User: The target is a lipocalin family protein from Rhodobacterales: MHRVIPALLLAGCMAAPAPQAYRDTTAPISSIALFDVARLQGGEWREVASFREDGACLICRAGFTPDGGGVKMVSGAGTAQLVPAGPGRLAPKGLDGALAQPWWVLWVDADYRTLVIGTPSGEFAAVLDRGEIGADRRKAAEEILRWAGYDVARLKPSRL

The starting design is a 64-residue minibinder: MTLKERAEKVAKKEGKTVSEILSYSLAQFAYLLKKHGLDDISRKELAREFREYQGDYPVVVDEQ

The predicted pose of the binder on its target:
Amino acid sequence: MHRVIPALLLAGCMAAPAPQAYRDTTAPISSIALFDVARLQGGEWREVASFREDGACLICRAGFTPDGGGVKMVSGAGTAQLVPAGPGRLAPKGLDGALAQPWWVLWVDADYRTLVIGTPSGEFAAVLDRGEIGADRRKAAEEILRWAGYDVARLKPSRL
Amino acid sequence: MTLKERAEKVAKKEGKTVSEILSYSLAQFAYLLKKHGLDDISRKELAREFREYQGDYPVVVDEQ
């Protein structure tokens, strides 16, 4: 006499919640080849817009100081180290959630006043500026994000 | 039109060297192509040509 073996249907319950993706991850993305992370130092970088779930801003404000070939960042998202991890790529240490993903510089202007950062997973992107950003520059940043596969309809203006 | 020819035209319009233009991210270069009416190339083909030119550093492209 053999006992009945129950069939267990546990499929689907094993999936972790997917992080929010704001870009089509099948779209091509690359970082700039020539990035001098030390040039981020000076002044206060202000978030213009970001892909985020909640709140008025993601990074909000940021200051950078040189640290070990990278920079230390003090920001509304906390204090972190941004360690170079290839051309135009930074590995954050000390950040959580979407901001813990790799930081890829998609654009920085020649004077290092405007910075567009994204990540291949599409979990975040942000536009930072340390001056008075004009309409043409905001449009350029938005078009760069769109080309990198971000759904720019979901890009939120930031309130600081 | 070849990638180099596109980069040469963009460089002239922007007052930059070709080397500077080709050091940009793919998205930044694509934006400049559109800005100057030089975007008569598909996203997939542009990404392929750009990856072939970039040399040794990686570009994440999942379109294969």
């Amino acid at each position: 006499m053999h006992r009945v073996i129950p069939a267990l249907l546990l499929a689907g319950c094993m999936a972790a919640p997917a992080p929010q993706a704001y870009r089509d991850t099948t779209a091509p993305i690359s970082s700039i080849a020539l990035f001098d992370v030390a040039r981020l130092q000076g002044g206060e970088w202000r978030e213009v817009a970001s892909f985020r779930e909640d709140g008025a801003c993601l990074i909000c404000r940021a200051g950078f100081t040189p640290d070990g070939g990278g920079v230390k960042m003090v920001s509304g998202a906390g204090t972190a180290q941004l360690v170079p991890a290839g051309p135009g790529r930074l590995a954050p240490k000390g950040l959580d959630g979407a901001l813990a993903q790799p930081w890829w510089v998609l654009w920085v202007d020649a004077d290092y006043r405007t910075l567009v950062i994204g990540t291949p997973s599409g979990e975040f992107a942000a536009v930072l500026d340390r001056g008075e950003i004009g309409a043409d520059r905001r449009k350029a940043a938005e078009e760069i994000l769109r080309w990198a596969g971000y759904d720019v309809a979901r890009l939120k203006p930031s309130r600081l | 039109m070849t990638l180099k020819e596109r980069a040469e035209k963009v460089a002239k319009k922007e007052g930059k060297t070709v080397s500077e233009i080709l050091s940009y991210s793919l998205a930044q270069f694509a934006y400049l192509l559109k800005k100057h009416g030089l975007d008569d190339i598909s996203r997939k083909e542009l990404a392929r040509e750009f990856r072939e030119y970039q040399g040794d550093y990686p570009v994440v492209v999942d379109e294969q």

Where does it sit on the target?

Expert: The structures and binding effects described here are predictions, not experimental findings. The site spans a target helix bearing Ala140, Glu143, Ile144 and Trp147, a loop from Pro28 to Leu34, and the strand residues Trp104, Leu106 and Trp107. The binder meets it mainly with its third and fourth helices and nearby loops. Each design is built on and compared with the best so far, called the reference.

User: Does Ala27Lys weaken binding?

Expert: Yes, predicted binding is far weaker. In the reference, Ala27 on the binder's third helix rests against target Ile144 and Trp147. With lysine, no reliable bound arrangement emerges. A long, charged side chain probably fits poorly where a methyl group meets a hydrophobic surface.

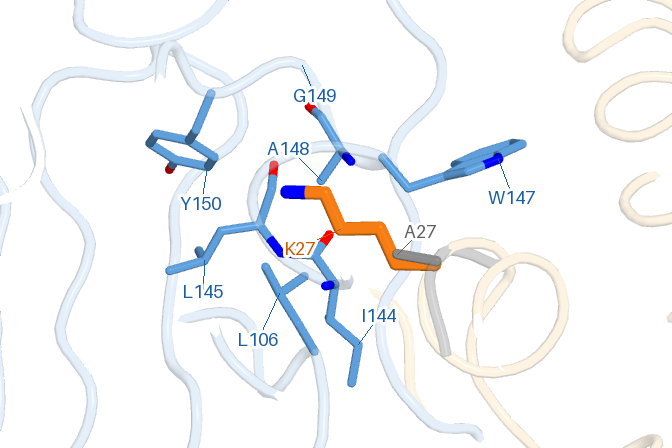
Ala27Lys overlaid on the reference near target Ile144 and Trp147, with the old side chain gray, the new one orange and target residues blue. The close-ups each come from a single predicted structure, whose polar contacts are dashed; the discussion ignores those that don't recur across predictions.

User: True or false: relative to the reference, Ala27Asn + Tyr31Val would favor binding.

Expert: False; it is predicted to disfavor binding strongly, and the binder's placement becomes uncertain. Tyr31, a helical turn beyond Ala27, normally lies across target Ala140, Glu143 and Ile144. Valine may be too short to cover them, while asparagine brings a polar amide to a hydrophobic contact. Either could be responsible.

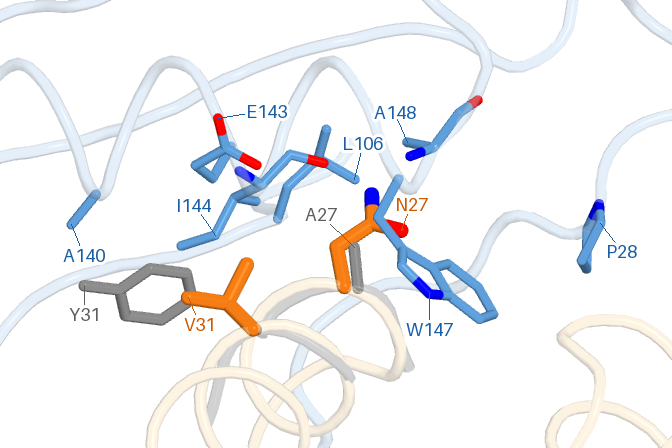
Ala27Asn + Tyr31Val overlaid on the reference, with target Ala140, Glu143, Ile144 and Trp147.

User: Is Tyr24Ile + Val59Asn a gain-of-affinity pair?

Expert: No, it sharply reduces predicted affinity. Both are binder loop residues: Tyr24 only grazes target Ile32, and Val59 brushes target Ile29, Ser30 and Arg89. The variant has no dependable pose, and those light contacts do not explain so large a loss.

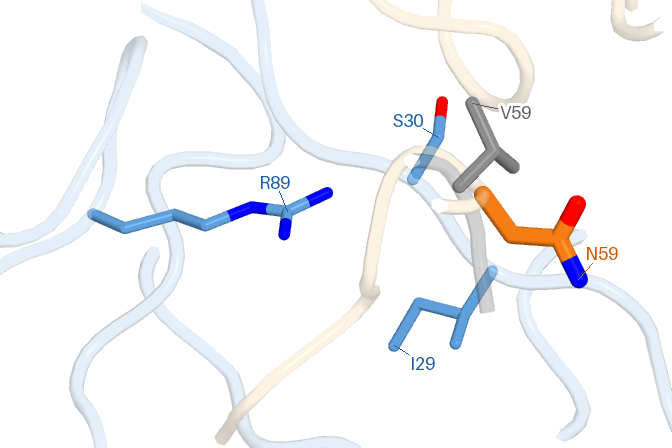
Val59Asn overlaid on the reference, with target Ile29, Ser30 and Arg89.

User: For Tyr31Ala, which way does binding move, if at all?

Expert: Downward: modelled binding deteriorates greatly. Alanine removes the ring that covers target Ala140, Glu143 and Ile144, and the complex is no longer well defined. As the only substitution here, it suggests that the tyrosine's broad contact with the target helix matters in itself.

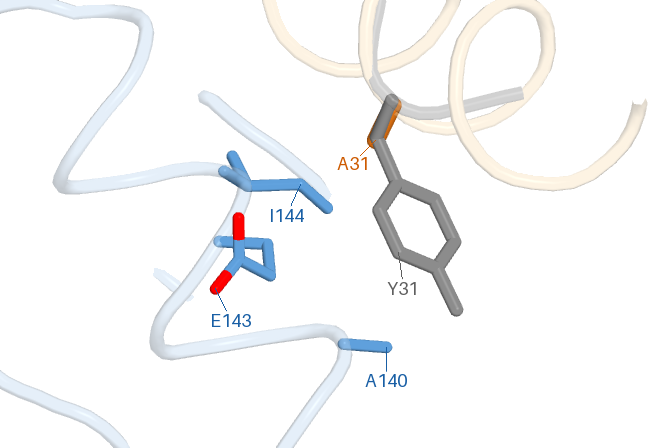
Tyr31Ala overlaid on the reference, with target Ala140, Glu143 and Ile144.

User: Ala27Met + Ala47Trp: keep or toss, binding-wise?

Expert: Toss; computed binding is far worse, with no trustworthy placement. Ala27 faces target Ile144 and Trp147, and Ala47, on the binder's fourth helix, touches target Pro28. Both replacements are hydrophobic but much larger, so crowding at either position is a plausible cause.

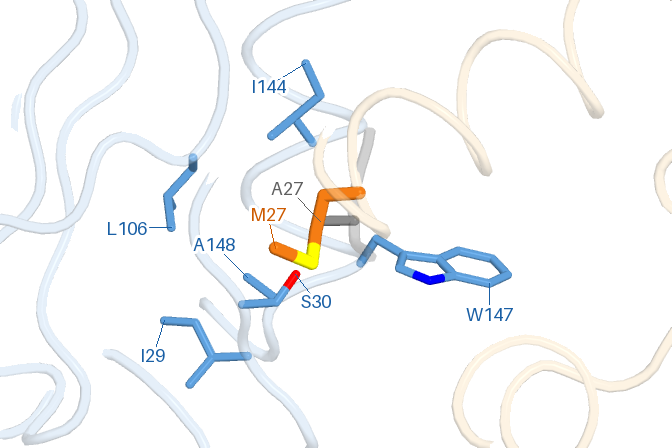
Ala27Met with target Leu106, Ile144, Trp147 and Ala148.

User: Does Ser25Glu + Arg43Leu weaken binding?

Expert: Yes, the predicted loss is large. Ser25, in the loop before the binder's third helix, nestles among target Ser31, Ile32 and Leu106 and hydrogen-bonds to the Leu106 backbone. Arg43, on the fourth helix, lies against target Pro28 and Trp147. The new contacts cannot be assigned reliably, but glutamate may push charge into a tight space, and leucine lacks arginine's reach.

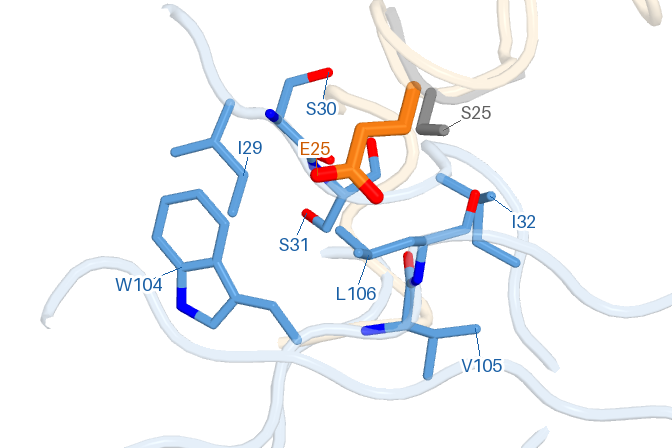
Ser25Glu overlaid on the reference, with target Ser31, Ile32 and Leu106.

User: True or false: Ser25Ile alone would favor binding.

Expert: False; expected binding is much poorer, and no convincing complex emerges. Isoleucine has no hydroxyl to bond with the backbone of target Leu106, and it adds branched bulk. The hydrophobic neighbors might seem to invite it, but small size, hydrogen bonding or both appear to matter more.

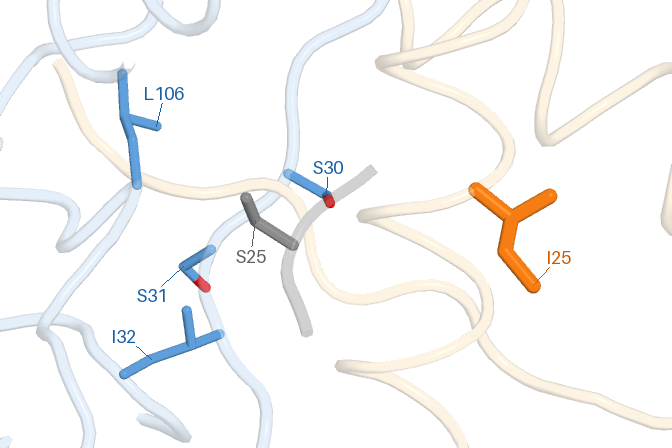
Ser25Ile overlaid on the reference, with target Ser30, Ser31, Ile32 and Leu106.

User: Does Lys34Arg + Glu63Asp bring a gain in affinity?

Expert: No, predicted affinity falls steeply. Lys34, on the binder's third helix, forms a salt bridge with target Glu143, while Glu63 in its tail skims target Thr26. Both substitutions preserve charge, yet the binder's position becomes doubtful. Altered salt-bridge geometry is possible, but the contacts give no clear explanation.

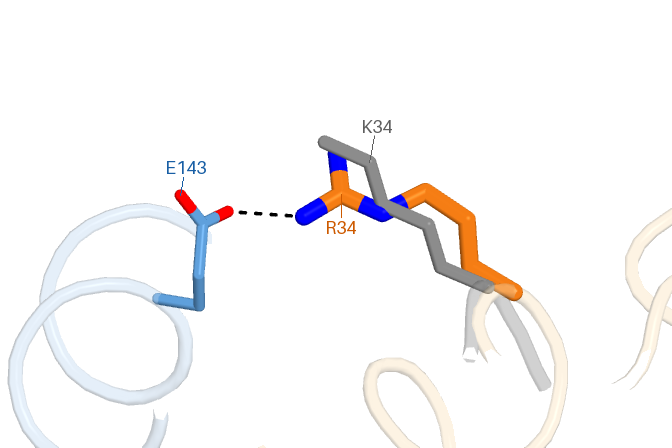
Lys34Arg with target Glu143.

User: In which direction does Ser23Ile + Val61Asn take binding?

Expert: Downward, and a long way in the prediction. Ser23, on the binder's second helix, touches target Leu34 and shares a backbone-to-backbone hydrogen bond with target Ala33. Val61, in the tail, hardly reaches target Pro28. Isoleucine could disturb that close backbone approach, although with paired substitutions and no credible pose, the cause stays open.

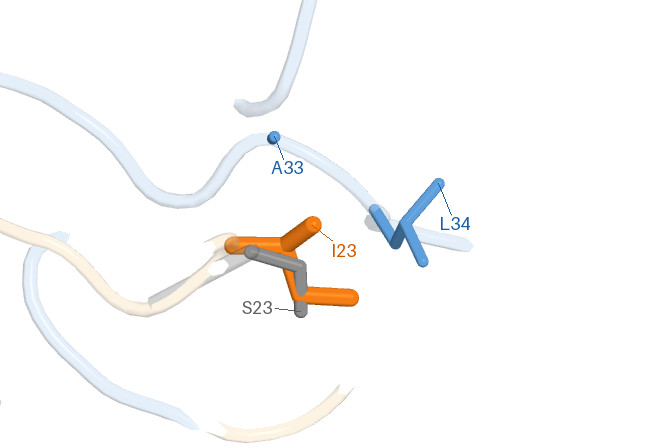
Ser23Ile overlaid on the reference, with target Ala33 and Leu34.

User: Ala30Gly + Pro58Tyr: keep or toss?

Expert: Keep; predicted binding improves, and this becomes the reference. In the binder's tail, Pro58 only grazes target Arg89, whereas Tyr58 rests on target Pro87. On the third helix, Gly30 retains little of alanine's contact with target Trp147, and binder Leu26 loses its contact with that ring. Aromatic rings pair well with proline, so the tyrosine may outweigh these losses, but neither substitution is examined alone.

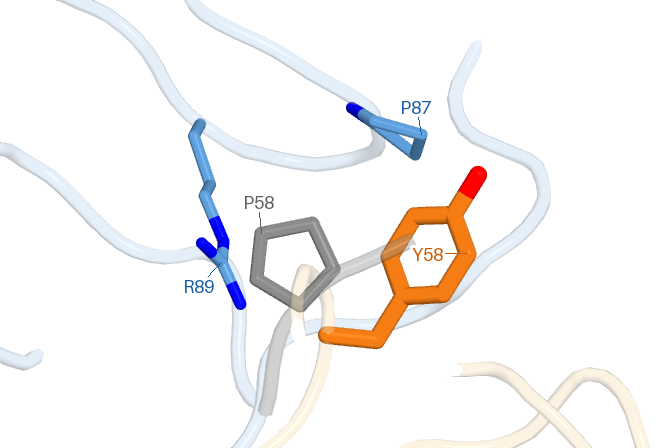
Pro58Tyr with target Pro87 and Arg89.

User: Does Gln28Phe + Gln64Ile weaken binding?

Expert: Yes, modelled binding is far weaker, leaving the pose unresolved. Gln28, on the binder's third helix, sits against target Trp107 and Ile144, while the terminal Gln64 has no lasting target contact. That makes position 28 the likelier cause: a rigid ring may not fit where flexible glutamine does.

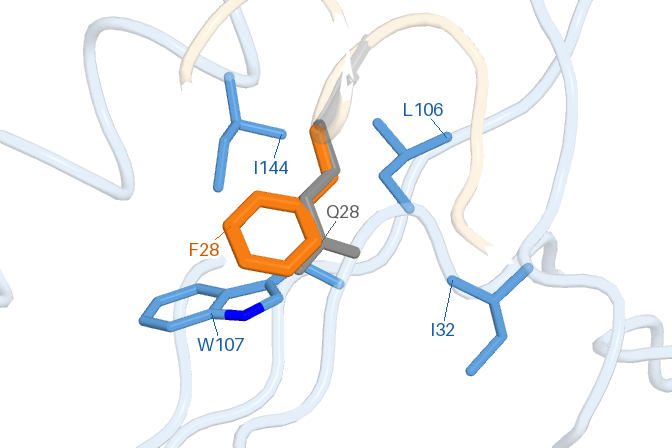
Gln28Phe with target Ile32, Leu106, Trp107 and Ile144.

User: True or false: Ser25Leu + Ala27Lys would favor binding.

Expert: False; it is expected to disfavor binding heavily. In this reference, Ser25 still bonds to the backbone of target Leu106, and Ala27 touches target Ala148 as well as Ile144 and Trp147. The variant cannot be placed with confidence, consistent with both positions having little room to spare.

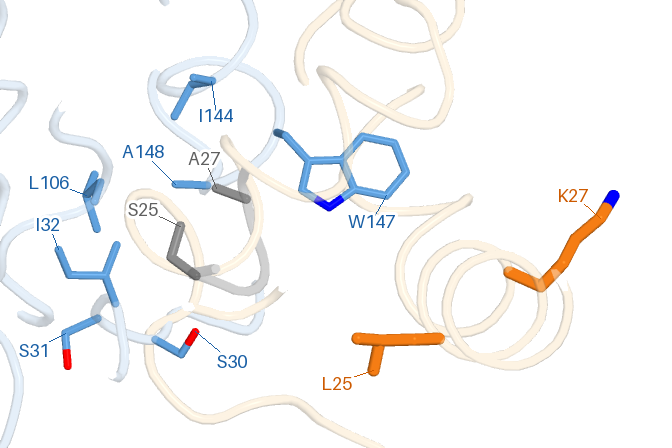
Ser25Leu + Ala27Lys overlaid on the reference, with target Ile32, Leu106, Ile144 and Trp147.

User: Is Tyr31Arg a gain-of-affinity substitution?

Expert: No, it greatly reduces computed affinity. Arginine could in principle pair with target Glu143, but no reliable complex supports that. As with alanine and valine, the likely problem is losing the aromatic ring that spans target Ala140, Glu143 and Ile144.

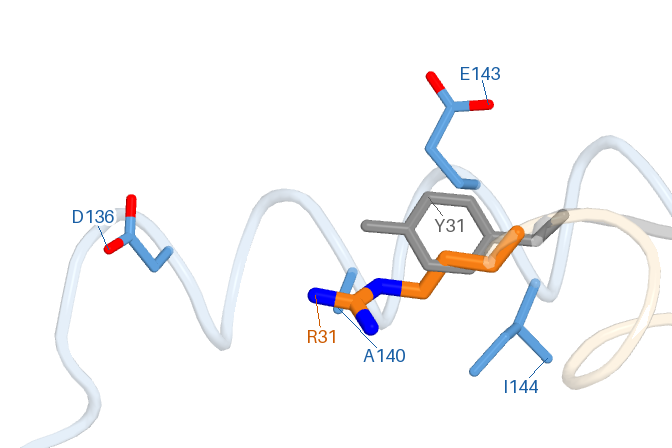
Tyr31Arg with target Asp136, Ala140, Glu143 and Ile144.

User: For Ser25Ile + Val60Ile, what is the direction of any change?

Expert: Downward: predicted binding deteriorates severely, and the bound arrangement is unclear. In the reference, the tail's Val60 leans on target Trp104 and makes a backbone hydrogen bond with target Ile29. Ser25Ile, which removes the hydroxyl near target Leu106, is already damaging alone in the starting design, so this says little about Val60Ile.

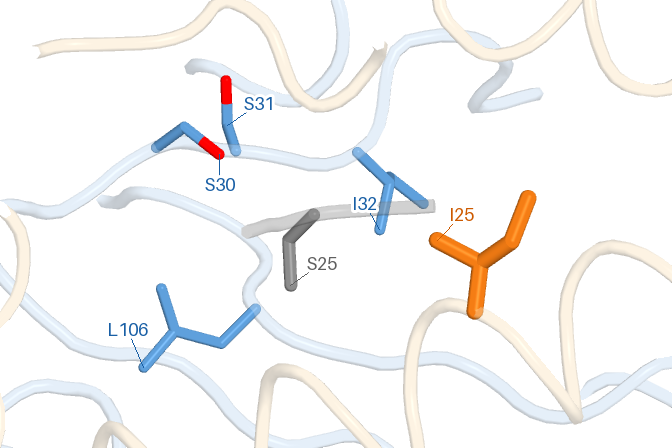
Ser25Ile overlaid on the reference, with target Ser31, Ile32 and Leu106.

User: Arg43Lys: keep or toss?

Expert: Keep; predicted binding improves greatly, making this the reference. Like arginine, lysine lies against target Pro28 and Trp147, but its hydrogen bond goes to the backbone of target Trp147 instead of Arg146. Binder Leu26 also regains its contact with Trp147. The shorter side chain may let the binder settle better around that ring while retaining a positive hydrogen-bond donor.

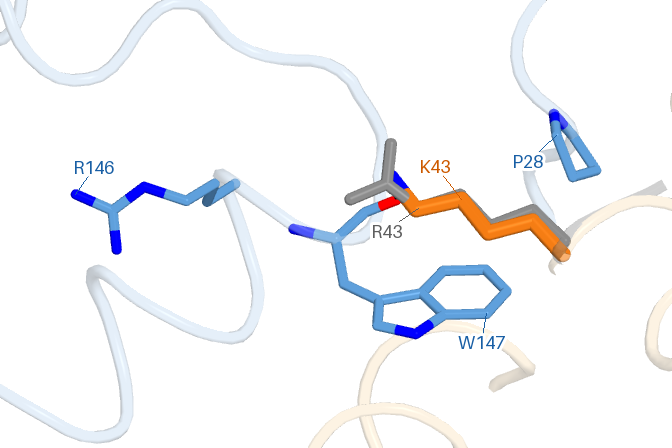
Arg43Lys with target Pro28, Arg146 and Trp147.

User: Does Gln28Glu + Val59Pro weaken binding?

Expert: No, it strengthens modelled binding, and both substitutions join the reference. Glu28 keeps glutamine's contacts with target Trp107 and Ile144 and adds a hydrogen bond to Trp107, plausibly because a carboxylate is a good acceptor for the indole NH. Val59 touches target Ser30 before the change, whereas Pro59 has no persistent partner, though it may stiffen the tail.

The binder also shifts. Its Leu26 trades packing against target Pro28 for Ser30, its Val61 reaches target Pro87, and its Tyr57 gives up contact with target Gly86 and a hydrogen bond to the Ala85 backbone. The gain cannot be assigned to either substitution alone.

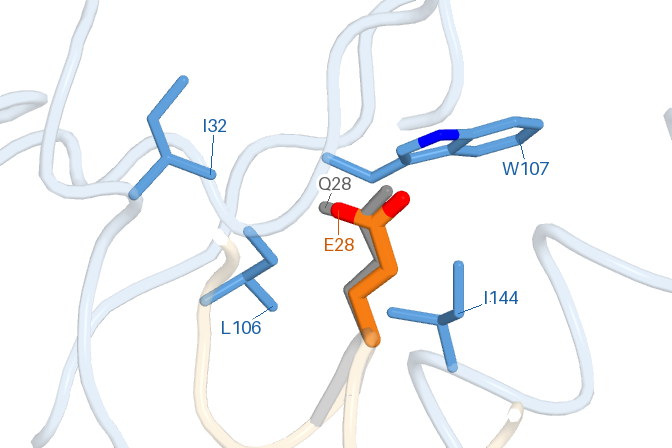
Gln28Glu with target Ile32, Leu106, Trp107 and Ile144.

User: True or false: Gln64Ser would favor binding.

Expert: False; predicted binding is about the same, so the reference stands. Neither glutamine nor serine at the binder's C-terminus holds a steady contact with the target, which probably explains the indifference.

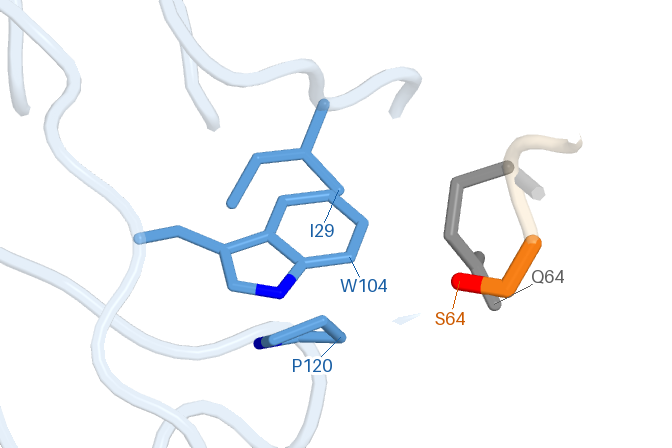
Gln64Ser with target Ile29, Trp104 and Pro120.

User: Which design is best overall?

Expert: The one carrying Gln28Glu + Ala30Gly + Arg43Lys + Pro58Tyr + Val59Pro: MTLKERAEKVAKKEGKTVSEILSYSLAEFGYLLKKHGLDDISKKELAREFREYQGDYYPVVDEQ

Its predicted binding is far better than the starting design's, and its interface is modelled with confidence. In this complex, binder Tyr58 lies against target Ala33 and Leu34, while binder Val61 meets target Pro87 and Arg89.

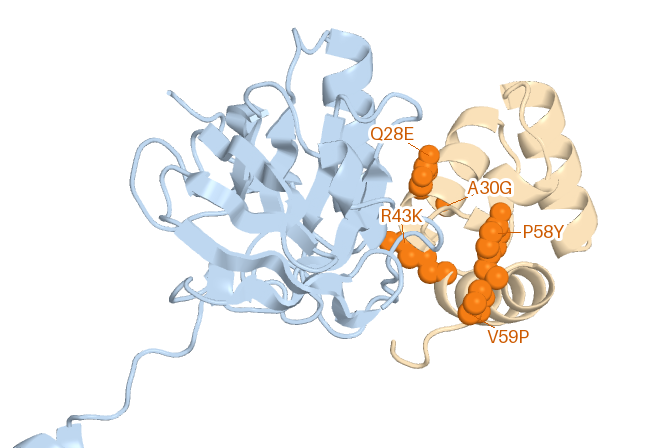
The whole final complex, with the target pale blue, the binder pale orange and side chains that differ from the start as orange spheres.

User: What does this target want from a binder?

Expert: The predictions favor small residues at the center of the interface: serine at binder position 25, bonding to the backbone of target Leu106, and alanine at 27, against target Ile144, Trp147 and Ala148. They also favor tyrosine at 31 across the target helix, and lysine over arginine at 43 beside target Pro28 and Trp147. Single substitutions support each of these choices.

Evidence from pairs is less direct. It points to glutamate at binder position 28 for target Trp107, and to retaining binder Lys34 for target Glu143, Ser23 for backbone pairing with target Ala33, and a small Ala47 against target Pro28. Gly30, Tyr58 and Pro59 belong to the favored binder, but their separate contributions are unknown. Binder Leu26 and Leu46, never varied, supply hydrophobic contact with target Trp147.

The predictions argue against bulk or charge at binder positions 25 and 27, removing the ring at 31 and, more tentatively, adding one at 28. They favor a close fit with well-placed hydrogen bonds over simply adding larger hydrophobic side chains.